# Mutating a minibinder against Mediator complex subunit 29

The target was Mediator complex subunit 29 from Naegleria, possibly a single domain of it.

Target sequence: MSSSNPSTTAIDGSSSTPQPQNFSNHVENLDLRYLSLVKSIGKIAKDATNPNTNQDSNIEELKKNYEMFETACDNMYLFLANAKQDAIVLSLKKQQQQHHQQ

Starting binder sequence: MSSDKKKFLKTQVNFQLTIAKVIKKKKPDNPEAKELIDELKEVEKEIDDEDEDPEVIFMKVVKLFRKIMKQFFGGNVDEFIEELAELFKKKQ

Predicted structure:
């Protein structure tokens, strides 16, 4: 009820193998999280030579971006592992259908 | 595929090389820093290869950065922040 899209439930693509758009979405998210993390590191490095700047918000942002980056990496790894498994299953079914099928 | 994508990937590889080289300077006997530098140089060559898929190269760039983060301070963010600030103090 809190969200209009209860994304905790099934992905309704019952026969969907991993699709390019799902891969592209993960790449876009990874790109975003990677770039945000790199920018956070750059801010800390830039300000490290001058104590006039308060680094507290930069450090907090870095910690947050690092957590998001790690999550994005884990999500991509899981996506790729599932896609590899699906490809193997499809190859076996196709081989069975061509040779002995029924 | 696009020259913008190549520029982005080269910028990321150069950024990571800078970090890895500073790590190697601080810890010259650390084989992990040398391995990272070698792997990053391999990816740099792949960016110039017209046959390589930019998204595949980007996944390698991300994987290597994750390795930098983990190996640099063992997954401890506070320690990474302190090491990074020290490494980027303009050397002086």
């Amino acid at each position: 009820m809190s969200s209009s899209n209860p994304s905790t439930t099934a992905i309704d693509g019952s026969s969907s193998t991993p699709q390019p758009q799902n891969f592209s979405n993960h790449v876009e998210n990874l790109d975003l999280r990677y770039l945000s993390l790199v920018k956070s590191i750059g801010k800390i490095a830039k300000d490290a030579t001058n104590p006039n700047t308060n680094q507290d918000s930069n450090i907090e942002e870095l910690k947050k971006n690092y957590e998001m980056f790690e999550t994005a990496c884990d999500n991509m790894y899981l996506f790729l592992a599932n896609a590899k498994q699906d490809a193997i299953v499809l190859s076996l079914k196709k081989q069975q259908q061509q040779h002995h099928q029924q | 595929m696009s020259s913008d994508k190549k520029k982005f990937l080269k910028t990321q590889v150069n950024f990571q090389l800078t970090i890895a080289k500073v790590i190697k300077k601080k810890k010259p006997d650390n084989p992990e820093a040398k391995e990272l530098i070698d792997e990053l140089k391999e990816v740099e060559k792949e960016i110039d290869d017209e046959d390589e898929d930019p998204e595949v190269i980007f996944m390698k760039v991300v994987k290597l950065f994750r390795k930098i983060m983990k190996q640099f301070f063992g997954g401890n963010v506070d320690e990474f922040i302190e090491e990074l600030a020290e490494l980027f103090k303009k050397k002086q």

All structures and binding effects described here were computed predictions, not measurements.

## Trial 1: F65→I and M69→I

When F65→I and M69→I were introduced into the starting baseline, predicted binding declined. On binder helix 3, F65 had rested against target Y34, L37, V38 and F69, and binder M69 against target L37 and Y66. The variant could not be placed reliably. Short, branched isoleucines may have fitted poorly, but the two effects were not separated.

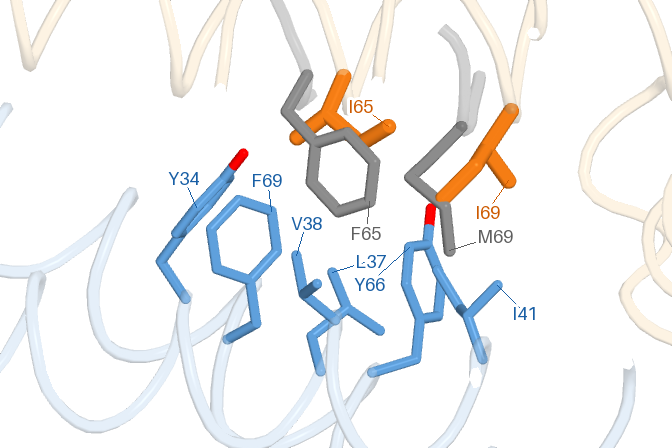
F65→I and M69→I, with old side chains in gray, new ones in orange, and target residues including Y34, L37 and Y66 in blue. In every panel, a dashed line is a polar contact in that particular model; the discussion ignores those that don't recur across predictions.

## Trial 2: K70→R and F88→Y

With K70→R and F88→Y swapped in, the design ended up a stronger predicted binder. On helix 3, binder K70 had only grazed target E70, whereas arginine formed a salt bridge with it. On helix 4, tyrosine kept phenylalanine's contact with target A45 and added K46 and T49, polar neighbors that plausibly suited its hydroxyl. Binder A85 and K89 also gained contacts. Neither mutation could be credited alone, and both entered the baseline.

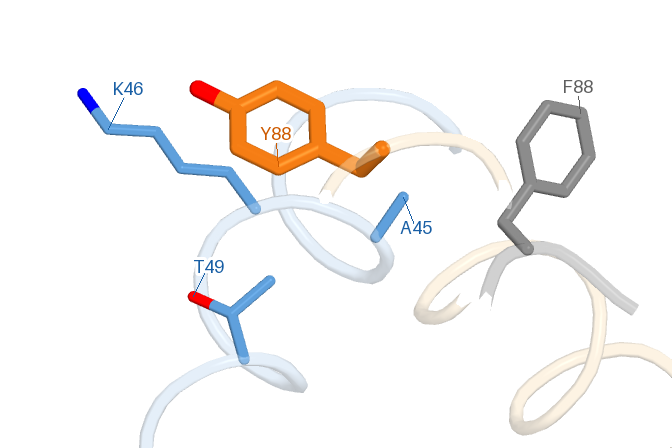
F88→Y beside target A45, K46 and T49, with the old binder laid onto the new pose.

## Trial 3: F15→L

Next to the baseline, the F15→L variant was predicted to bind about equally well. On binder helix 1, phenylalanine had touched target V38 and I41, while leucine reached only V38. The extra contact apparently mattered little, though the baseline kept F15.

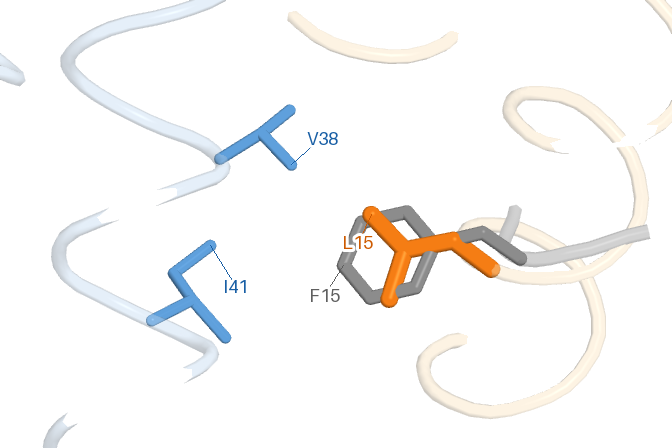
F15→L beside target V38 and I41.

## Trial 4: F65→I

With F65→I alone, predicted binding went down sharply. The binder's ring had sat among target Y34, L37, V38, I41 and F69, and without it no dependable binding arrangement emerged. Isoleucine is also hydrophobic, so this patch probably needed the ring's size and flat shape too.

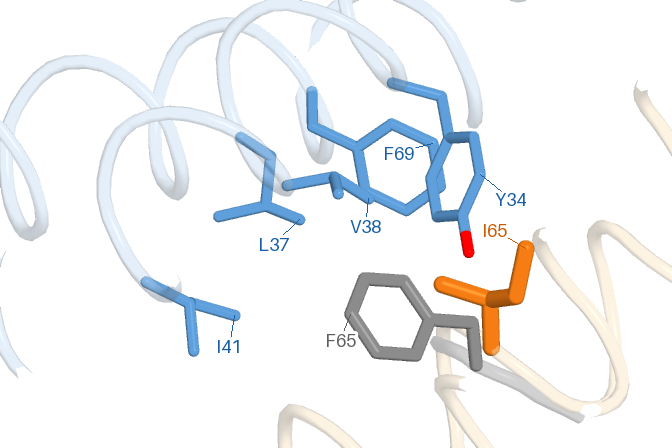
F65→I among target Y34, L37, V38, I41 and F69.

## Trial 5: R70→N and L84→F

The variant with R70→N and L84→F was expected to bind far worse than the baseline. Binder R70 had paired with target E70, and L84 on binder helix 4 had touched target A45. The variant's placement was uncertain. Losing the charge, crowding helix 4 with a ring, or both could have been responsible.

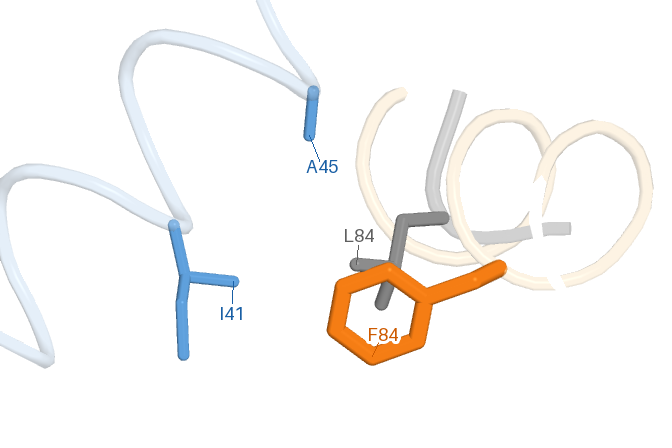
L84→F near target I41 and A45, with the variant laid onto the earlier design's pose.

## Trial 6: M69→N

For M69→N, the computed verdict on binding was unfavorable. Methionine had spanned target L37, I41 and Y66, but asparagine retained only Y66. A short, polar amide probably covered this hydrophobic surface poorly, and a new contact between binder E55 and target V27 did not compensate.

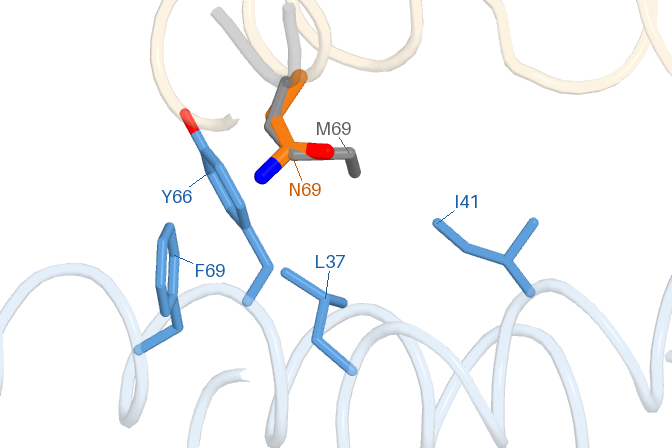
M69→N near target L37, I41, Y66 and F69.

## Trial 7: M69→Y

When M69→Y was introduced into the baseline, predicted binding declined steeply. Methionine's contacts with target L37, I41 and Y66 gave way to a complex that could not be modelled with confidence. Taken with asparagine, the rigid tyrosine suggested that this site favored a long, flexible, nonpolar chain.

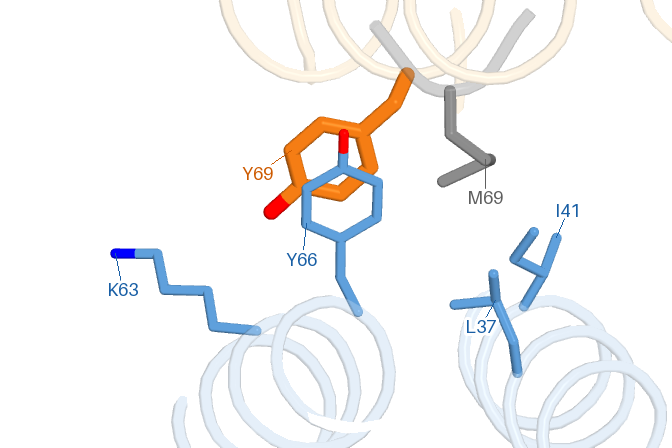
M69→Y near target L37, I41, K63 and Y66.

## Trial 8: M59→F

Swapping in M59→F made for a stronger predicted binder. In the baseline, this helix 3 methionine had touched only target L30, whereas phenylalanine met F23, V27, L30 and M76. The broad ring seemed to cover that hydrophobic cluster more fully, and F59 joined the baseline.

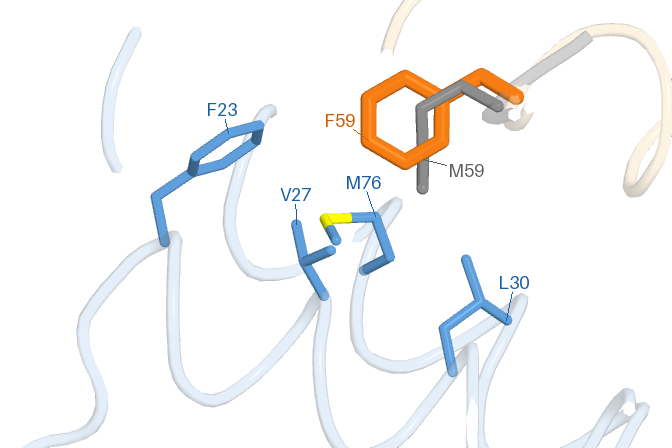
M59→F among target F23, V27, L30 and M76.

## Trial 9: E55→W

Compared with the baseline, the E55→W variant was predicted to bind worse. On binder helix 3, glutamate had touched target V27, and tryptophan added F23. However, binder F58 and V62 both lost target Y34, with F58 picking up target L30. The bulky indole may have shifted the helix, trading useful packing for a local gain.

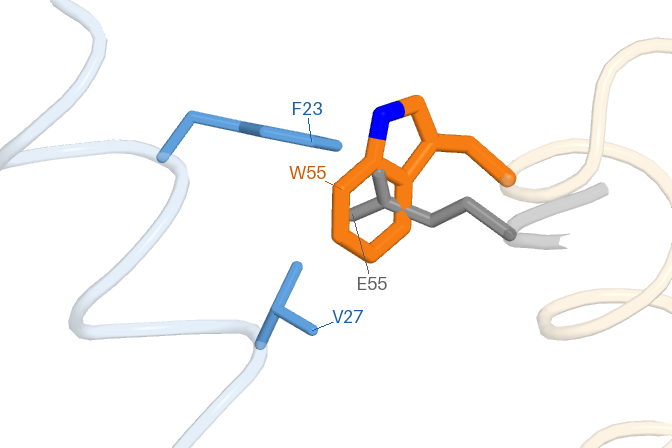
E55→W beside target F23 and V27.

## Trial 10: F59→H

With F59→H, computed binding fell far below the baseline. Phenylalanine had engaged target F23, V27, L30 and M76, but histidine made no lasting contact. A ring alone was evidently insufficient, probably because the smaller, polar imidazole was costly to bury there.

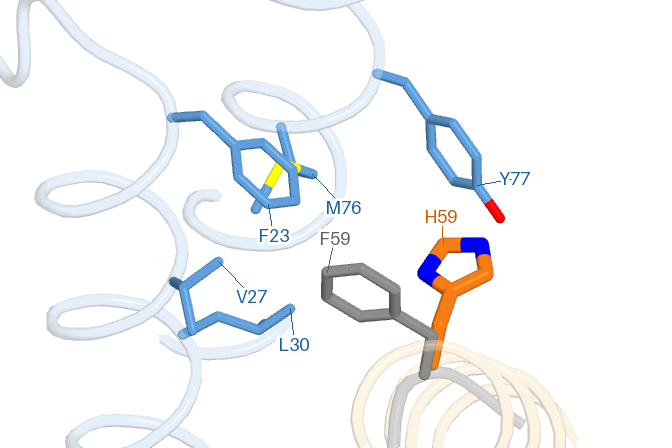
F59→H near target F23, V27, L30 and M76.

## Trial 11: F59→M and F65→Y

The variant carrying F59→M and F65→Y was expected to bind far worse. The two phenylalanines had covered patches around target L30 and Y34, respectively, and the variant had no trustworthy bound structure. Earlier designs had docked with M59, so the reversal seemed only part of the explanation. Tyrosine's hydroxyl may also have been hard to accommodate.

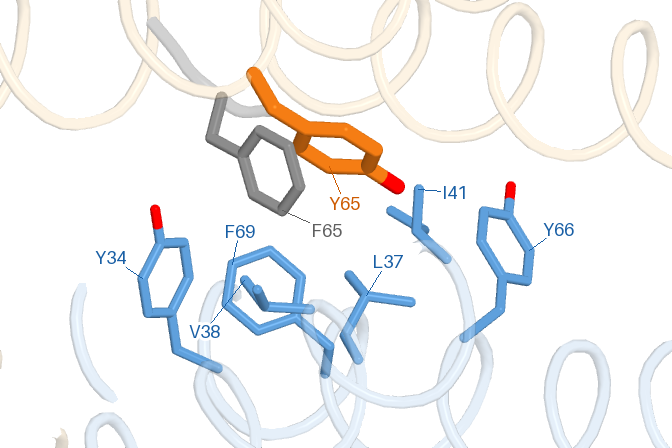
F65→Y among target residues including Y34, L37, V38 and F69.

## Trial 12: F15→L and F65→H

For F15→L with F65→H, the predicted binding verdict was strongly unfavorable. Leucine again lost target I41. Histidine hydrogen-bonded to target Y34 but lost V38 and I41, and binder V61 and Y88 also shed contacts. Since F15→L had been tolerated in an earlier baseline, histidine was the likelier cause, its hydrogen bond apparently a poor substitute for nonpolar packing.

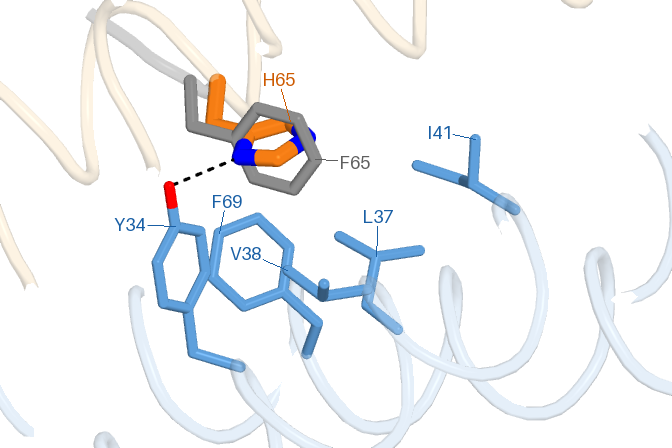
F65→H among target Y34, L37, V38, I41 and F69.

## Trial 13: F15→N and V62→F

When F15→N and V62→F were introduced, predicted binding declined greatly. Asparagine lost target I41 and scarcely reached V38. On helix 3, phenylalanine kept valine's contacts with target L30 and F69 but lost Y34, while binder F58 and F59 lost contacts too. Polarity at position 15 and crowding at 62 were both plausible causes.

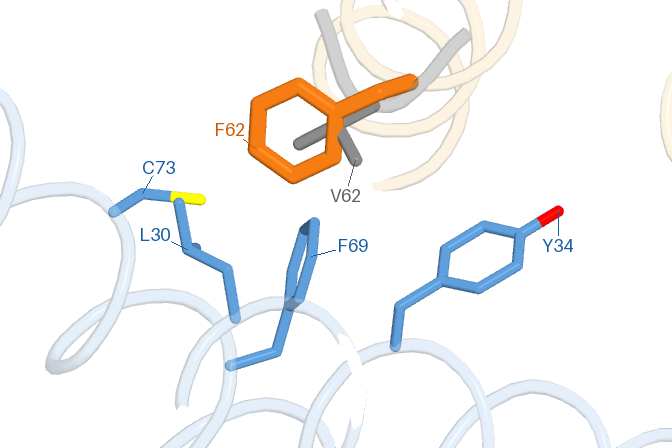
V62→F near target L30, Y34, F69 and C73.

## Trial 14: A85→I

With A85→I swapped in, the design became a stronger predicted binder. On helix 4, alanine had touched only target A48, while isoleucine also reached I44 and Q55, probably filling spare room. Binder K89 and Q92 gained contacts, while F59, I81 and Y88 lost some. I85 was carried into the baseline.

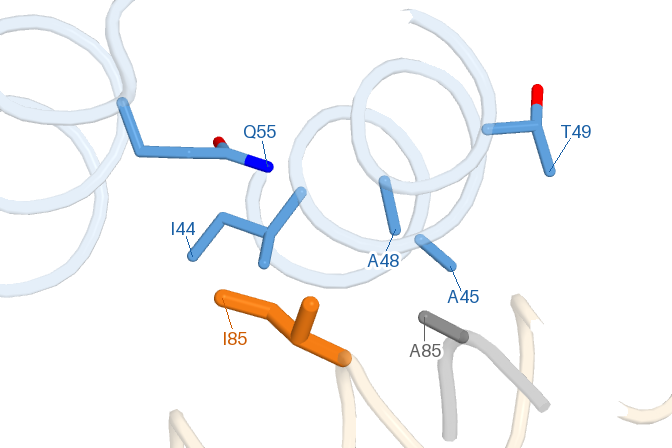
A85→I near target residues including I44, A48 and Q55.

## Trial 15: F65→M and I85→F

Next to the baseline, the variant with F65→M and I85→F was predicted to bind far worse. Methionine kept target Y34, L37 and F69 but lost V38, while binder F85 touched the same residues as isoleucine. Among other shifts, binder M69 lost target L37 and I41. Losing the ring at 65 was a plausible cause, though added bulk at 85 could not be excluded.

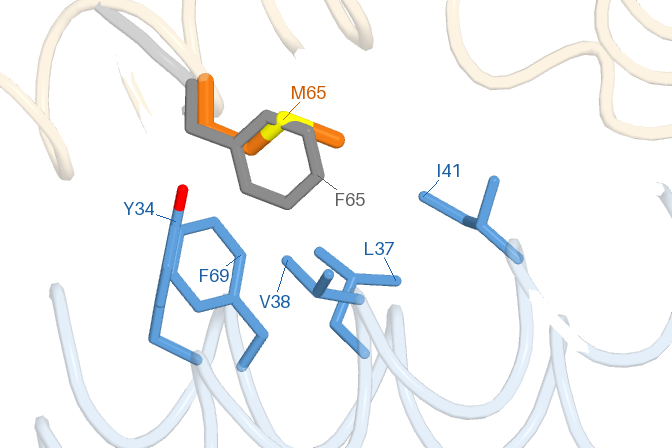
F65→M among target Y34, L37, V38, I41 and F69.

## Trial 16: K67→R

With K67→R, predicted binding essentially stayed put. Neither side chain at this helix 3 position held onto the target, and the charge was unchanged. Binder F59 regained target M76 without evident benefit, and the baseline kept K67.

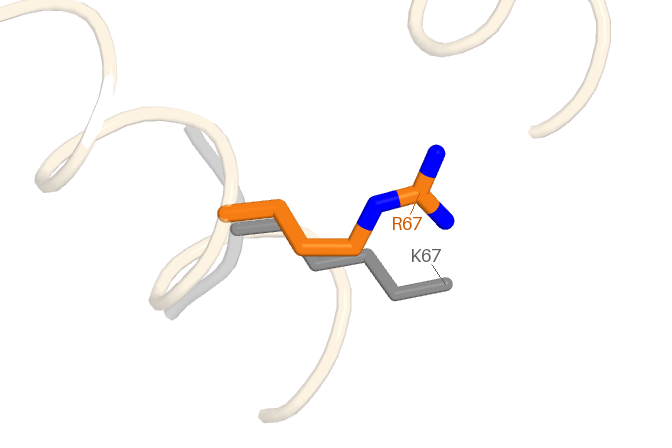
K67→R, with no target residue close enough to be drawn.

## Trial 17: Q92→N

The Q92→N variant was expected to bind about as well as the baseline. In the binder's terminal loop, both amides touched target T49, so shortening the side chain apparently cost little. Q92 was retained.

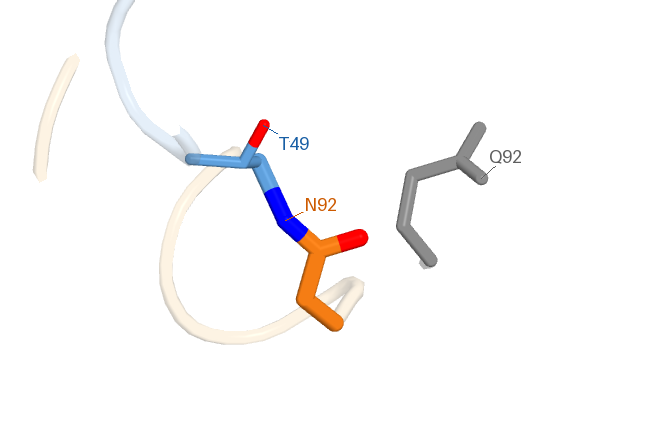
Q92→N beside target T49.

## The final design and what the target favored

The best design came from trial 14. It carried M59→F, K70→R, A85→I and F88→Y, had a confidently modelled interface, and was predicted to bind far better than the start.

Final binder sequence: MSSDKKKFLKTQVNFQLTIAKVIKKKKPDNPEAKELIDELKEVEKEIDDEDEDPEVIFFKVVKLFRKIMRQFFGGNVDEFIEELIELYKKKQ

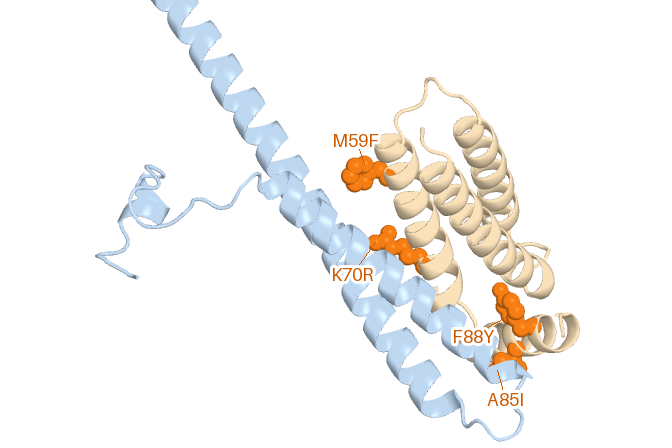
The final complex, with the target pale blue, the binder pale orange and side chains that differ from the start as orange spheres.

The predictions favored a closely fitted hydrophobic face on binder helix 3: phenylalanine at 59 against target F23, V27 and L30, phenylalanine at 65 against target Y34, L37, V38 and F69, and flexible methionine at 69 against target L37, I41 and Y66. On helix 4, they preferred isoleucine to alanine at 85. Arginine at 70, facing target E70, and tyrosine at 88 were favored as a pair.

In the model, binder Q12 and Q16 also hydrogen-bonded to target Y34, and binder R66 formed salt bridges with target E70 and D74, though these positions were never varied. Conservative mutations at binder positions 15, 67 and 92 made little predicted difference.

The predictions disfavored histidine at 59, asparagine or tyrosine at 69, tryptophan at 55, and every variant that replaced binder F65. Larger rings at 62, 84 and 85 appeared only in unfavorable double mutants, so the case against them was less certain. Overall, added nonpolar bulk seemed to help where there was room for it and the packing around target Y34 survived.